# Designing a minibinder against a Pseudomonas NlpC/P60 protein

The target is an NlpC/P60 domain-containing protein from an unclassified Pseudomonas, and the sequence shown may be just one domain of it.

Target sequence: MTDLANYMRAPYVDGARGPLAFDCWGLCVAIRTGVFGLPLLPSLGSVGRNRLRDNTMAYRELKQGMKECSPEPGAIAAVFRGQLMAHVGVVVEIEGRLKVIDTNPGGVRVRTVRDFESDYPRVVYYK

Starting minibinder: SEEEKMDKKIDIIFQMWDKVEAKLDELEAAGMSEKEREKMSDMMDDLAVWMLENLTIEELEELLQ

Predicted complex (target, then binder):
Amino acid sequence: MTDLANYMRAPYVDGARGPLAFDCWGLCVAIRTGVFGLPLLPSLGSVGRNRLRDNTMAYRELKQGMKECSPEPGAIAAVFRGQLMAHVGVVVEIEGRLKVIDTNPGGVRVRTVRDFESDYPRVVYYK
Amino acid sequence: SEEEKMDKKIDIIFQMWDKVEAKLDELEAAGMSEKEREKMSDMMDDLAVWMLENLTIEELEELLQ
């Protein structure tokens, strides 16, 4: 188990990459490196006013170096609408259970993998 | 490959998105509300998903021109 408290308190801001605020991709990049010590993914920054476009640009970067996997700590949980990535979270382990931490307007949430998958139409994991 | 074809379709849709975003920027500067802009972005998202599923590369290229 790792300390997620600072991430959980951060507000959502489109294009934010931390340390005080994040959007969904920014949170995933920060947690993968800061919590799991994994290689830094491109931050990409927000270049437009459309989340689906920006998230799909992030997906095209992540698929170049990562492979589809089962949910496990450190994995990216990618949420799709058809072939476009609409949202993203990171799998963490809390008290022996796998959960996904993500952020949307309204703030950070932590849900079990099962609850996360029930809230979104299609989820694919990458590590 | 099928992955390369999908990537090409996404590239074309991104070019269309860039053009629509530029127009929405003009309209917002001219008084379009944030609520109205968000509604237009939602419609654009729905259309992008539909076009990827239903149009060929050739059809997308024709629309881009």
């Amino acid at each position: 188990m790792t300390d997620l408290a600072n991430y959980m308190r951060a507000p959502y801001v489109d294009g934010a990459r931390g340390p005080l605020a994040f959007d969904c991709w920014g949170l995933c990049v920060a947690i993968r490196t800061g919590v799991f010590g994994l290689p830094l993914l491109p931050s990409l920054g927000s270049v437009g006013r459309n989340r689906l476009r920006d998230n799909t640009m992030a997906y095209r970067e992540l698929k170049q170096g990562m492979k589809e996997c089962s949910p496990e700590p450190g994995a990216i949980a990618a949420v799709f609408r058809g072939q476009l990535m609409a949202h993203v979270g990171v799998v963490v382990e809390i008290e022996g259970r796998l959960k996904v931490i993500d952020t949307n307007p309204g703030g950070v949430r932590v849900r079990t993998v099962r609850d996360f998958e029930s809230d979104y139409p299609r989820v694919v994991y990458y590590k | 490959s099928e992955e390369e074809k999908m990537d090409k379709k996404i590239d074309i849709i991104f070019q269309m998105w860039d053009k629509v975003e530029a127009k929405l920027d003009e309209l917002e500067a001219a008084g379009m509300s944030e609520k109205e802009r968000e509604k237009m972005s939602d419609m654009m998202d729905d259309l992008a998903v539909w076009m990827l599923e239903n149009l060929t590369i050739e059809e997308l290229e024709e629309l881009l021109q």

All structures and binding effects described here are computed, not measured.

## Step 1: W17F

What happens if Trp17, in the binder's first helix, becomes a smaller aromatic residue? W17F is predicted to bind far worse than the starting design.

The tryptophan lies against the target's Asn50, Leu52 and Arg53, where its broad indole can cover both polar and aliphatic side chains. The phenylalanine variant cannot be placed on the target reliably, so its contacts are unknown. In this sequence, at least, the larger ring seems to help seat the binder, and Trp17 stays.

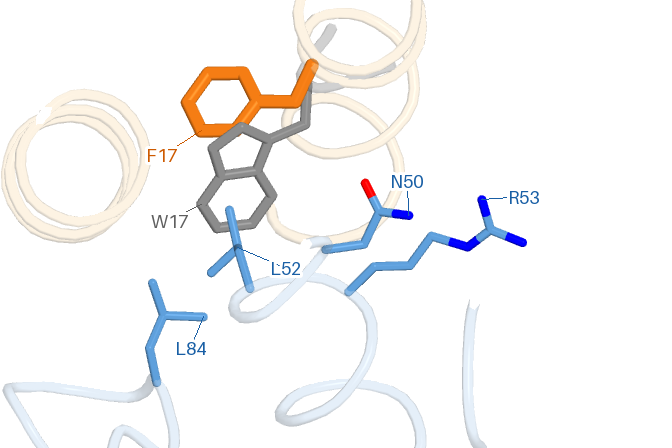
W17F near the target's Asn50, Leu52, Arg53 and Leu84, with the old side chain in gray, the new one in orange and target residues in blue. Each close-up shows one of several predicted models, with close polar atoms joined by dashes; the text follows the consensus of the predictions, so the two can differ.

## Step 2: D18W

How does the next position along respond when an acid becomes a large aromatic? With D18W, predicted binding is worse.

The binder's Asp18 forms a salt bridge with the target's Arg53. Tryptophan rests against that arginine instead, and the binder's Glu21 picks up a salt bridge to it. Aromatic rings often pair well with arginine, but here the ring and the substitute bridge apparently fail to repay the loss of the original pair. Asp18 is kept.

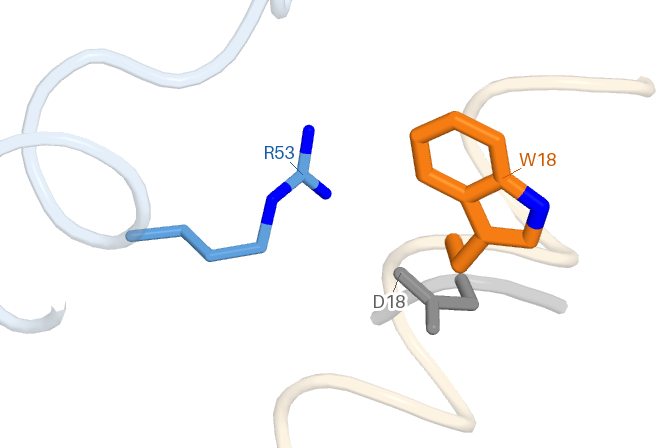
D18W beside the target's Arg53.

## Step 3: V49I

Does one extra carbon matter at Val49, in the binder's second helix? It does: V49I is predicted to bind worse.

Valine and isoleucine both touch the target's Arg81, a strand residue whose aliphatic stem offers some nonpolar surface. The contacts therefore do not explain the difference. The space may simply suit the more compact side chain, and valine remains.

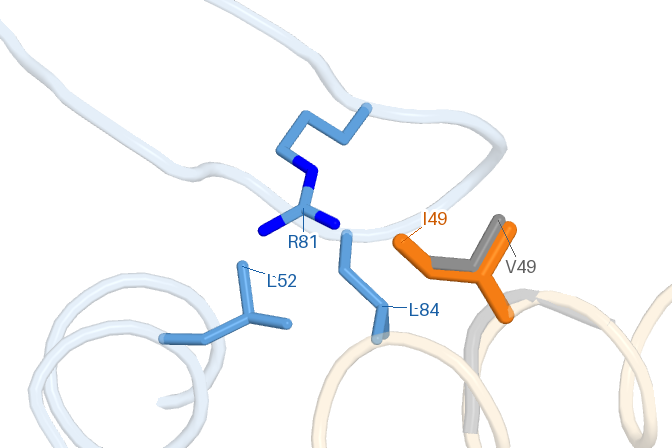
V49I with the target's Leu52, Arg81 and Leu84.

## Step 4: V49E

What about a negative charge at the same position? The V49E variant is expected to bind far worse.

An acid near the target's Arg81 could in principle form a salt bridge, but the modelling finds no dependable binding arrangement. The binder's Asp46 already pairs with that arginine, and glutamate may put a charge where a nonpolar surface is needed. Taken with step 3, this suggests that position 49 prefers something both small and hydrophobic. The replacement is dropped.

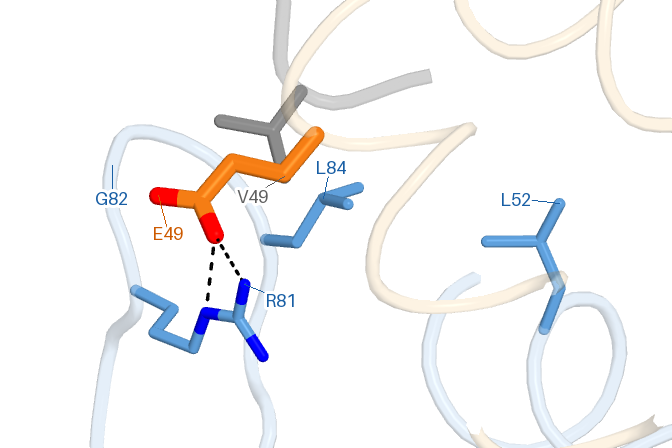
V49E among the target's Leu52, Arg81, Gly82 and Leu84.

## Step 5: R37H

What follows when Arg37, in the binder's second helix, becomes histidine? Binding is predicted to be worse with R37H.

Arg37 leans against the target's Arg49, bringing like charges together. Histidine keeps the contact and removes most of that charge. Elsewhere, though, the binder's Trp17 loses the target's Asn50 and Leu52, and the binder's Asp7 trades its salt bridge with the target's Lys63 for a backbone hydrogen bond and contact with Arg60. The binder's Phe14 also reaches the target's Leu84. These rearrangements may cost more than the relieved repulsion saves, so Arg37 stays.

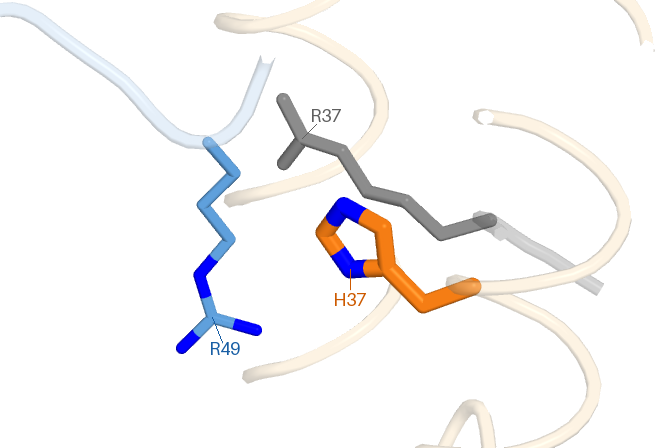
R37H next to the target's Arg49.

## Step 6: F14L

How does the binder fare with leucine in place of Phe14, in its first helix? F14L is predicted to bind better.

Phenylalanine spreads across Arg53, Thr56 and Met57 of the target's helix, whereas leucine touches only Met57, a flexible, nonpolar partner well suited to it. The binder's Trp17 now also reaches the target's Leu84, its Asp11 settles against Arg60, and its Leu52 meets Gln83. In exchange, the binder's Asp7 loses the target's Lys63, and its Ile10 loses Leu84.

A plausible reading is that the smaller side chain lets its neighbors fit more comfortably, even while touching less itself. The F14L variant becomes the working design.

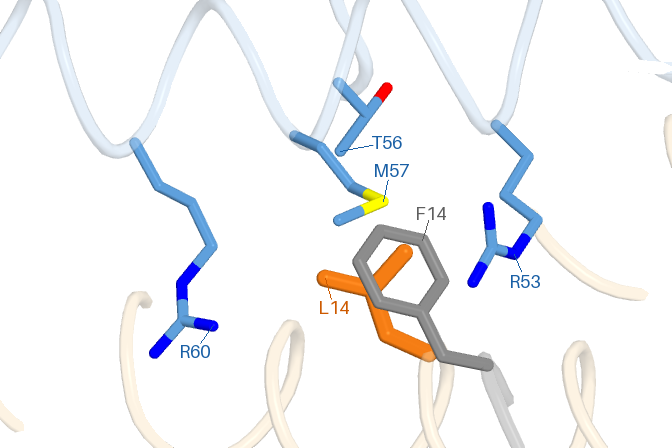
F14L alongside the target's Arg53, Thr56, Met57 and Arg60.

## Step 7: D7E

Are the two acidic residues interchangeable at position 7 of the binder's first helix? Not here, since D7E is predicted to bind worse than the working design.

Asp7 now forms a salt bridge with the target's Arg60. Glutamate preserves it, but the binder's Asp11 no longer nestles against that arginine. The longer, more flexible acid may hold Arg60 less favorably for the neighboring aspartate. Asp7 is retained.

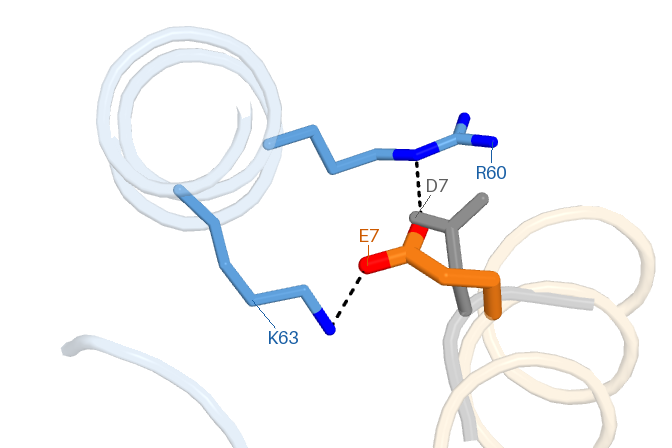
D7E with the target's Arg60 and Lys63.

## Step 8: A48R

What does a long, positive side chain do in place of Ala48, in the binder's second helix? Predicted binding is far worse for A48R.

Alanine only grazes the target's Leu84, and the arginine variant yields no trustworthy complex. Crowding is a possible cause, as is added positive charge facing an arginine-rich surface. A residue can make little contact and still matter by leaving room. Ala48 stays.

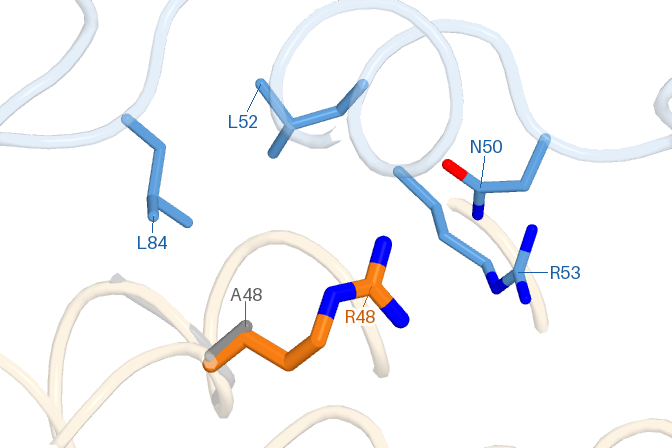
A48R laid onto the earlier design's pose, near the target's Asn50, Leu52, Arg53 and Leu84.

## Step 9: W17F

What does phenylalanine do at binder position 17 now that position 14 is leucine? This time W17F is predicted to bind about as well as the working design.

Tryptophan touches the target's Asn50, Leu52, Arg53 and Leu84, and phenylalanine keeps only Leu52. However, the binder's Leu14 moves from the target's Met57 to Leu52 and Arg53, covering some of the same ground. The binder's Ile10 switches from the target's Arg60 to Leu84, and its Asp11 loses its close fit against Arg60.

Only position 14 distinguishes this variant from the one in step 1, so the effect of a replacement can depend strongly on its neighbors. With no gain, Trp17 is kept.

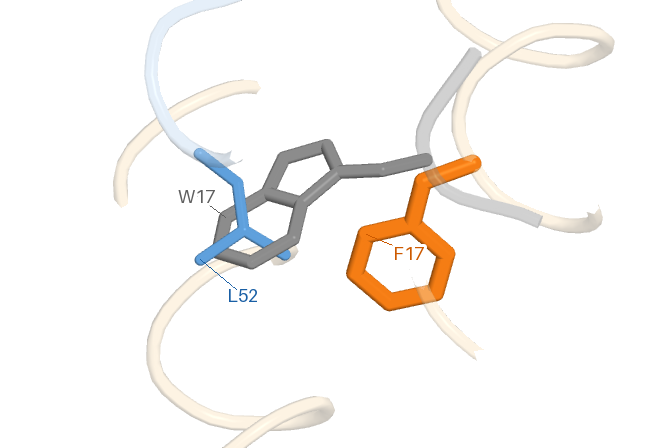
W17F by the target's Leu52, with the old binder laid onto the new pose.

## Step 10: D45L

What if Asp45, in the binder's second helix, turns hydrophobic? D45L leaves predicted binding about the same.

Aspartate hydrogen-bonds to the target's Asn50 and touches its Leu52. With leucine, the binder shifts, and the new side chain lies against the target's Arg81 and Leu84. The binder's Ile10, Asp11 and Leu14 rearrange as in step 9. New nonpolar contact seems roughly to balance what is lost, and the working design keeps Asp45.

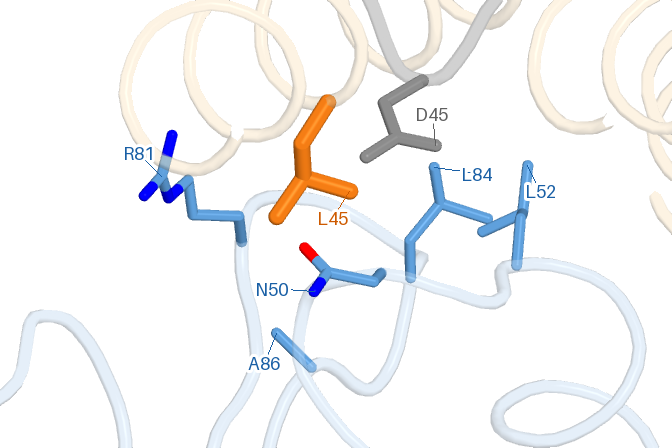
D45L amid the target's Asn50, Leu52, Arg81, Leu84 and Ala86.

## Step 11: R37D

What comes of reversing the charge at binder position 37? The R37D variant is predicted to bind worse.

The like-charge pairing with the target's Arg49 becomes a salt bridge. The binder's Glu21 also touches and bridges to Arg49, and its Leu24 makes contact there too. All of this looks favorable, so the contacts do not account for the outcome. Arginine may be serving the binder's own structure, since it favors a helix more than aspartate does and could offset the many acids nearby. It remains in place.

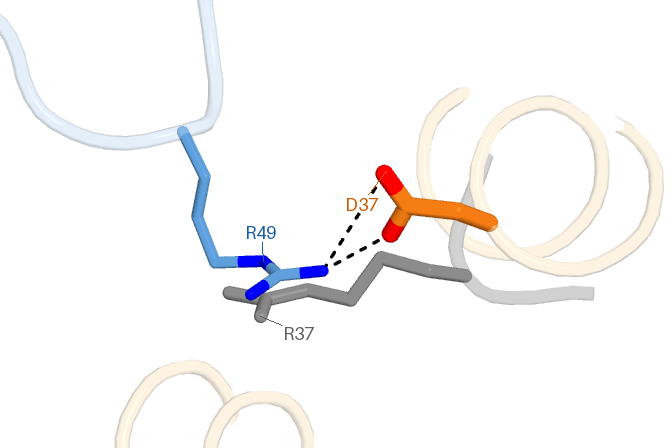
R37D facing the target's Arg49.

## Step 12: E62A

Does it matter if Glu62, in the binder's third helix, is trimmed to alanine? E62A makes no appreciable difference to predicted binding.

Neither side chain has a lasting contact with the target, and both are comfortable in a helix, which fits a neutral result. The working design is unchanged.

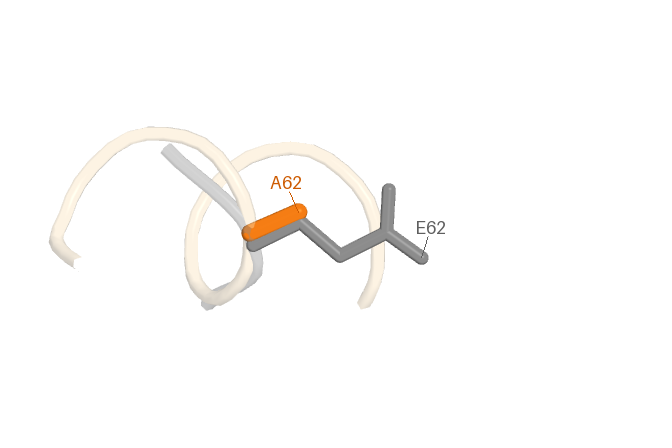
E62A, with no target residue close enough to be drawn.

## Step 13: R37S

How does a small, uncharged residue fare at binder position 37? R37S is expected to bind far worse.

Serine removes the like charge beside the target's Arg49 but makes no consistent target contact of its own, while the binder's Ser41 gains a hydrogen bond to the target's Asn50. These changes do not explain so large a drop. Histidine, aspartate and serine are all shorter than arginine and less inclined to form helices, so length or helix stability may outweigh the repulsion. Arg37 is kept.

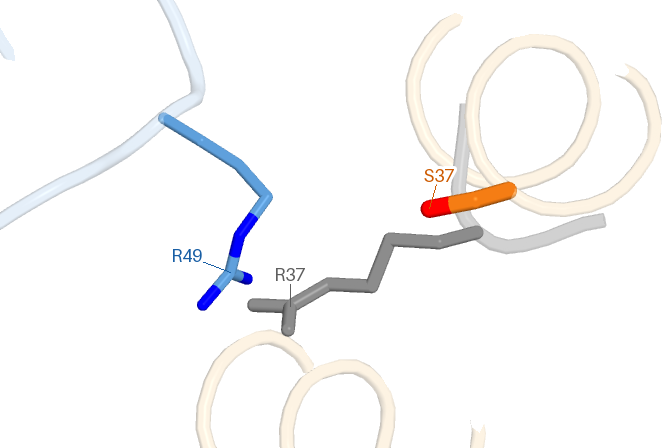
R37S near the target's Arg49.

## Step 14: D45G

What happens when binder position 45 has no side chain at all? With D45G, the binder is predicted to bind worse.

Aspartate's hydrogen bond to the target's Asn50 and its contact with the target's Leu52 disappear, and glycine merely brushes Arg81. The binder's Ile10, Asp11 and Leu14 rearrange as in steps 9 and 10, so that movement alone is unlikely to be the cause. Unlike leucine, glycine offers almost nothing in return for the lost contacts, and it may also loosen the helix. Asp45 stays.

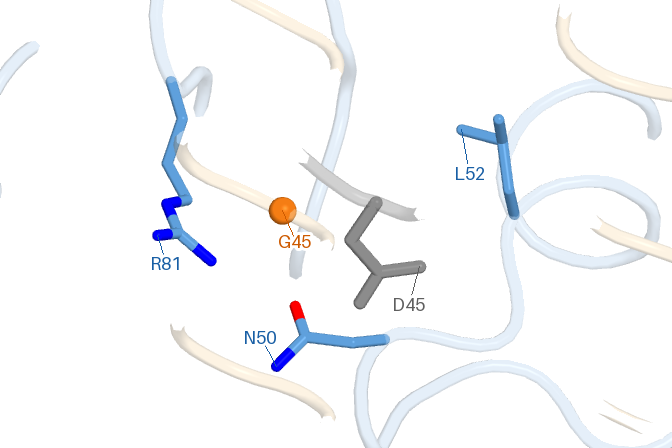
D45G with the target's Asn50, Leu52 and Arg81.

## Step 15: D7Q

What is the effect of a neutral amide at binder position 7? Predicted binding becomes far worse with D7Q.

The salt bridge to the target's Arg60 is gone, and glutamine only skims Tyr59, Arg60 and Lys63. As with glutamate, the binder's Asp11 loses its snug contact with Arg60. Glutamate and glutamine are similar in size, so comparing them suggests that extra length costs something and losing the charge costs more. Asp7 is retained.

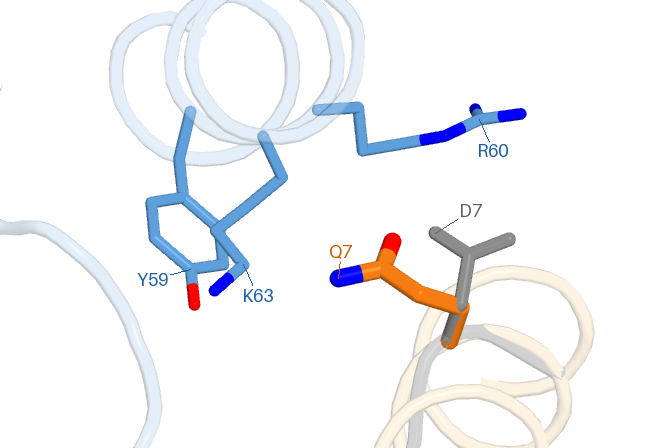
D7Q beside the target's Tyr59, Arg60 and Lys63.

## Step 16: L52V

What happens when the binder's own Leu52, in its second helix, is shortened to valine? L52V is predicted to bind better.

Leucine touches the target's Gln83 and Leu84. Valine keeps only Gln83, but the binder's Val49, a turn away, now reaches Leu84. As in step 6, a smaller hydrophobic residue may let a neighbor settle against the target. This replacement joins the working design.

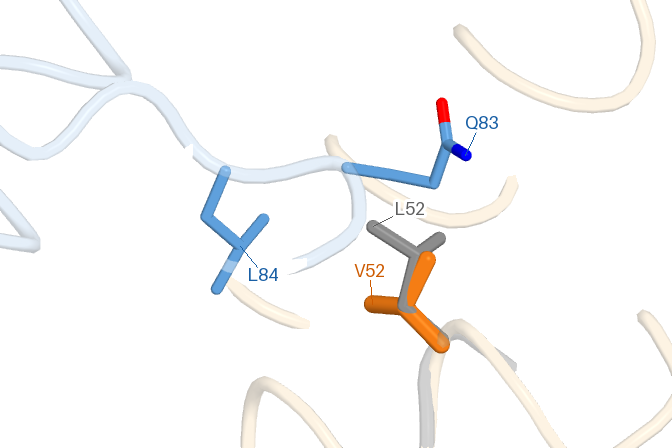
L52V against the target's Gln83 and Leu84.

## The resulting design

The best design overall is F14L+L52V. It is predicted to bind far better than the starting design, and its interface is modelled with confidence.

Final sequence: SEEEKMDKKIDIILQMWDKVEAKLDELEAAGMSEKEREKMSDMMDDLAVWMVENLTIEELEELLQ

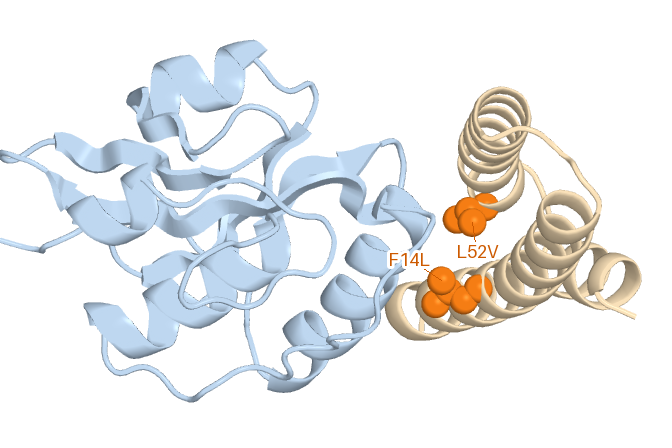
The whole final complex, with the target in pale blue, the binder in pale orange and the side chains that differ from the start as orange spheres.

## What this target wants from a binder

The predictions favor a compact nonpolar center. The binder's Leu14 meets the target's Met57, Val49 meets Arg81 and Leu84, and Val52 meets Gln83. Trp17 spans the target's Asn50, Leu52, Arg53 and Leu84, although phenylalanine does about as well when position 14 is leucine. The binder's Met6 and Ile10, both untested, add contact with the target's Gln83 and Arg60, respectively.

Around this center, the predictions favor acids facing the target's arginines. The binder's Asp7 and Asp11 pair with Arg60, Asp18 with Arg53, Asp46 with Arg81, and Glu28 and Glu34 with Arg49. Of these, only positions 7 and 18 were varied, and both do best as aspartate. Binder position 45 appears to need a side chain, either aspartate reaching the target's Asn50 or leucine reaching its Arg81 and Leu84.

The predictions argue against extra bulk at binder positions 14, 49 and 52, arginine at 48, glutamate at 49, glycine at 45, and a longer or neutral residue at 7. They also favor keeping the binder's Arg37 over every alternative tried, despite the like charge beside it, so an apparent repulsion is not reason enough to replace a residue.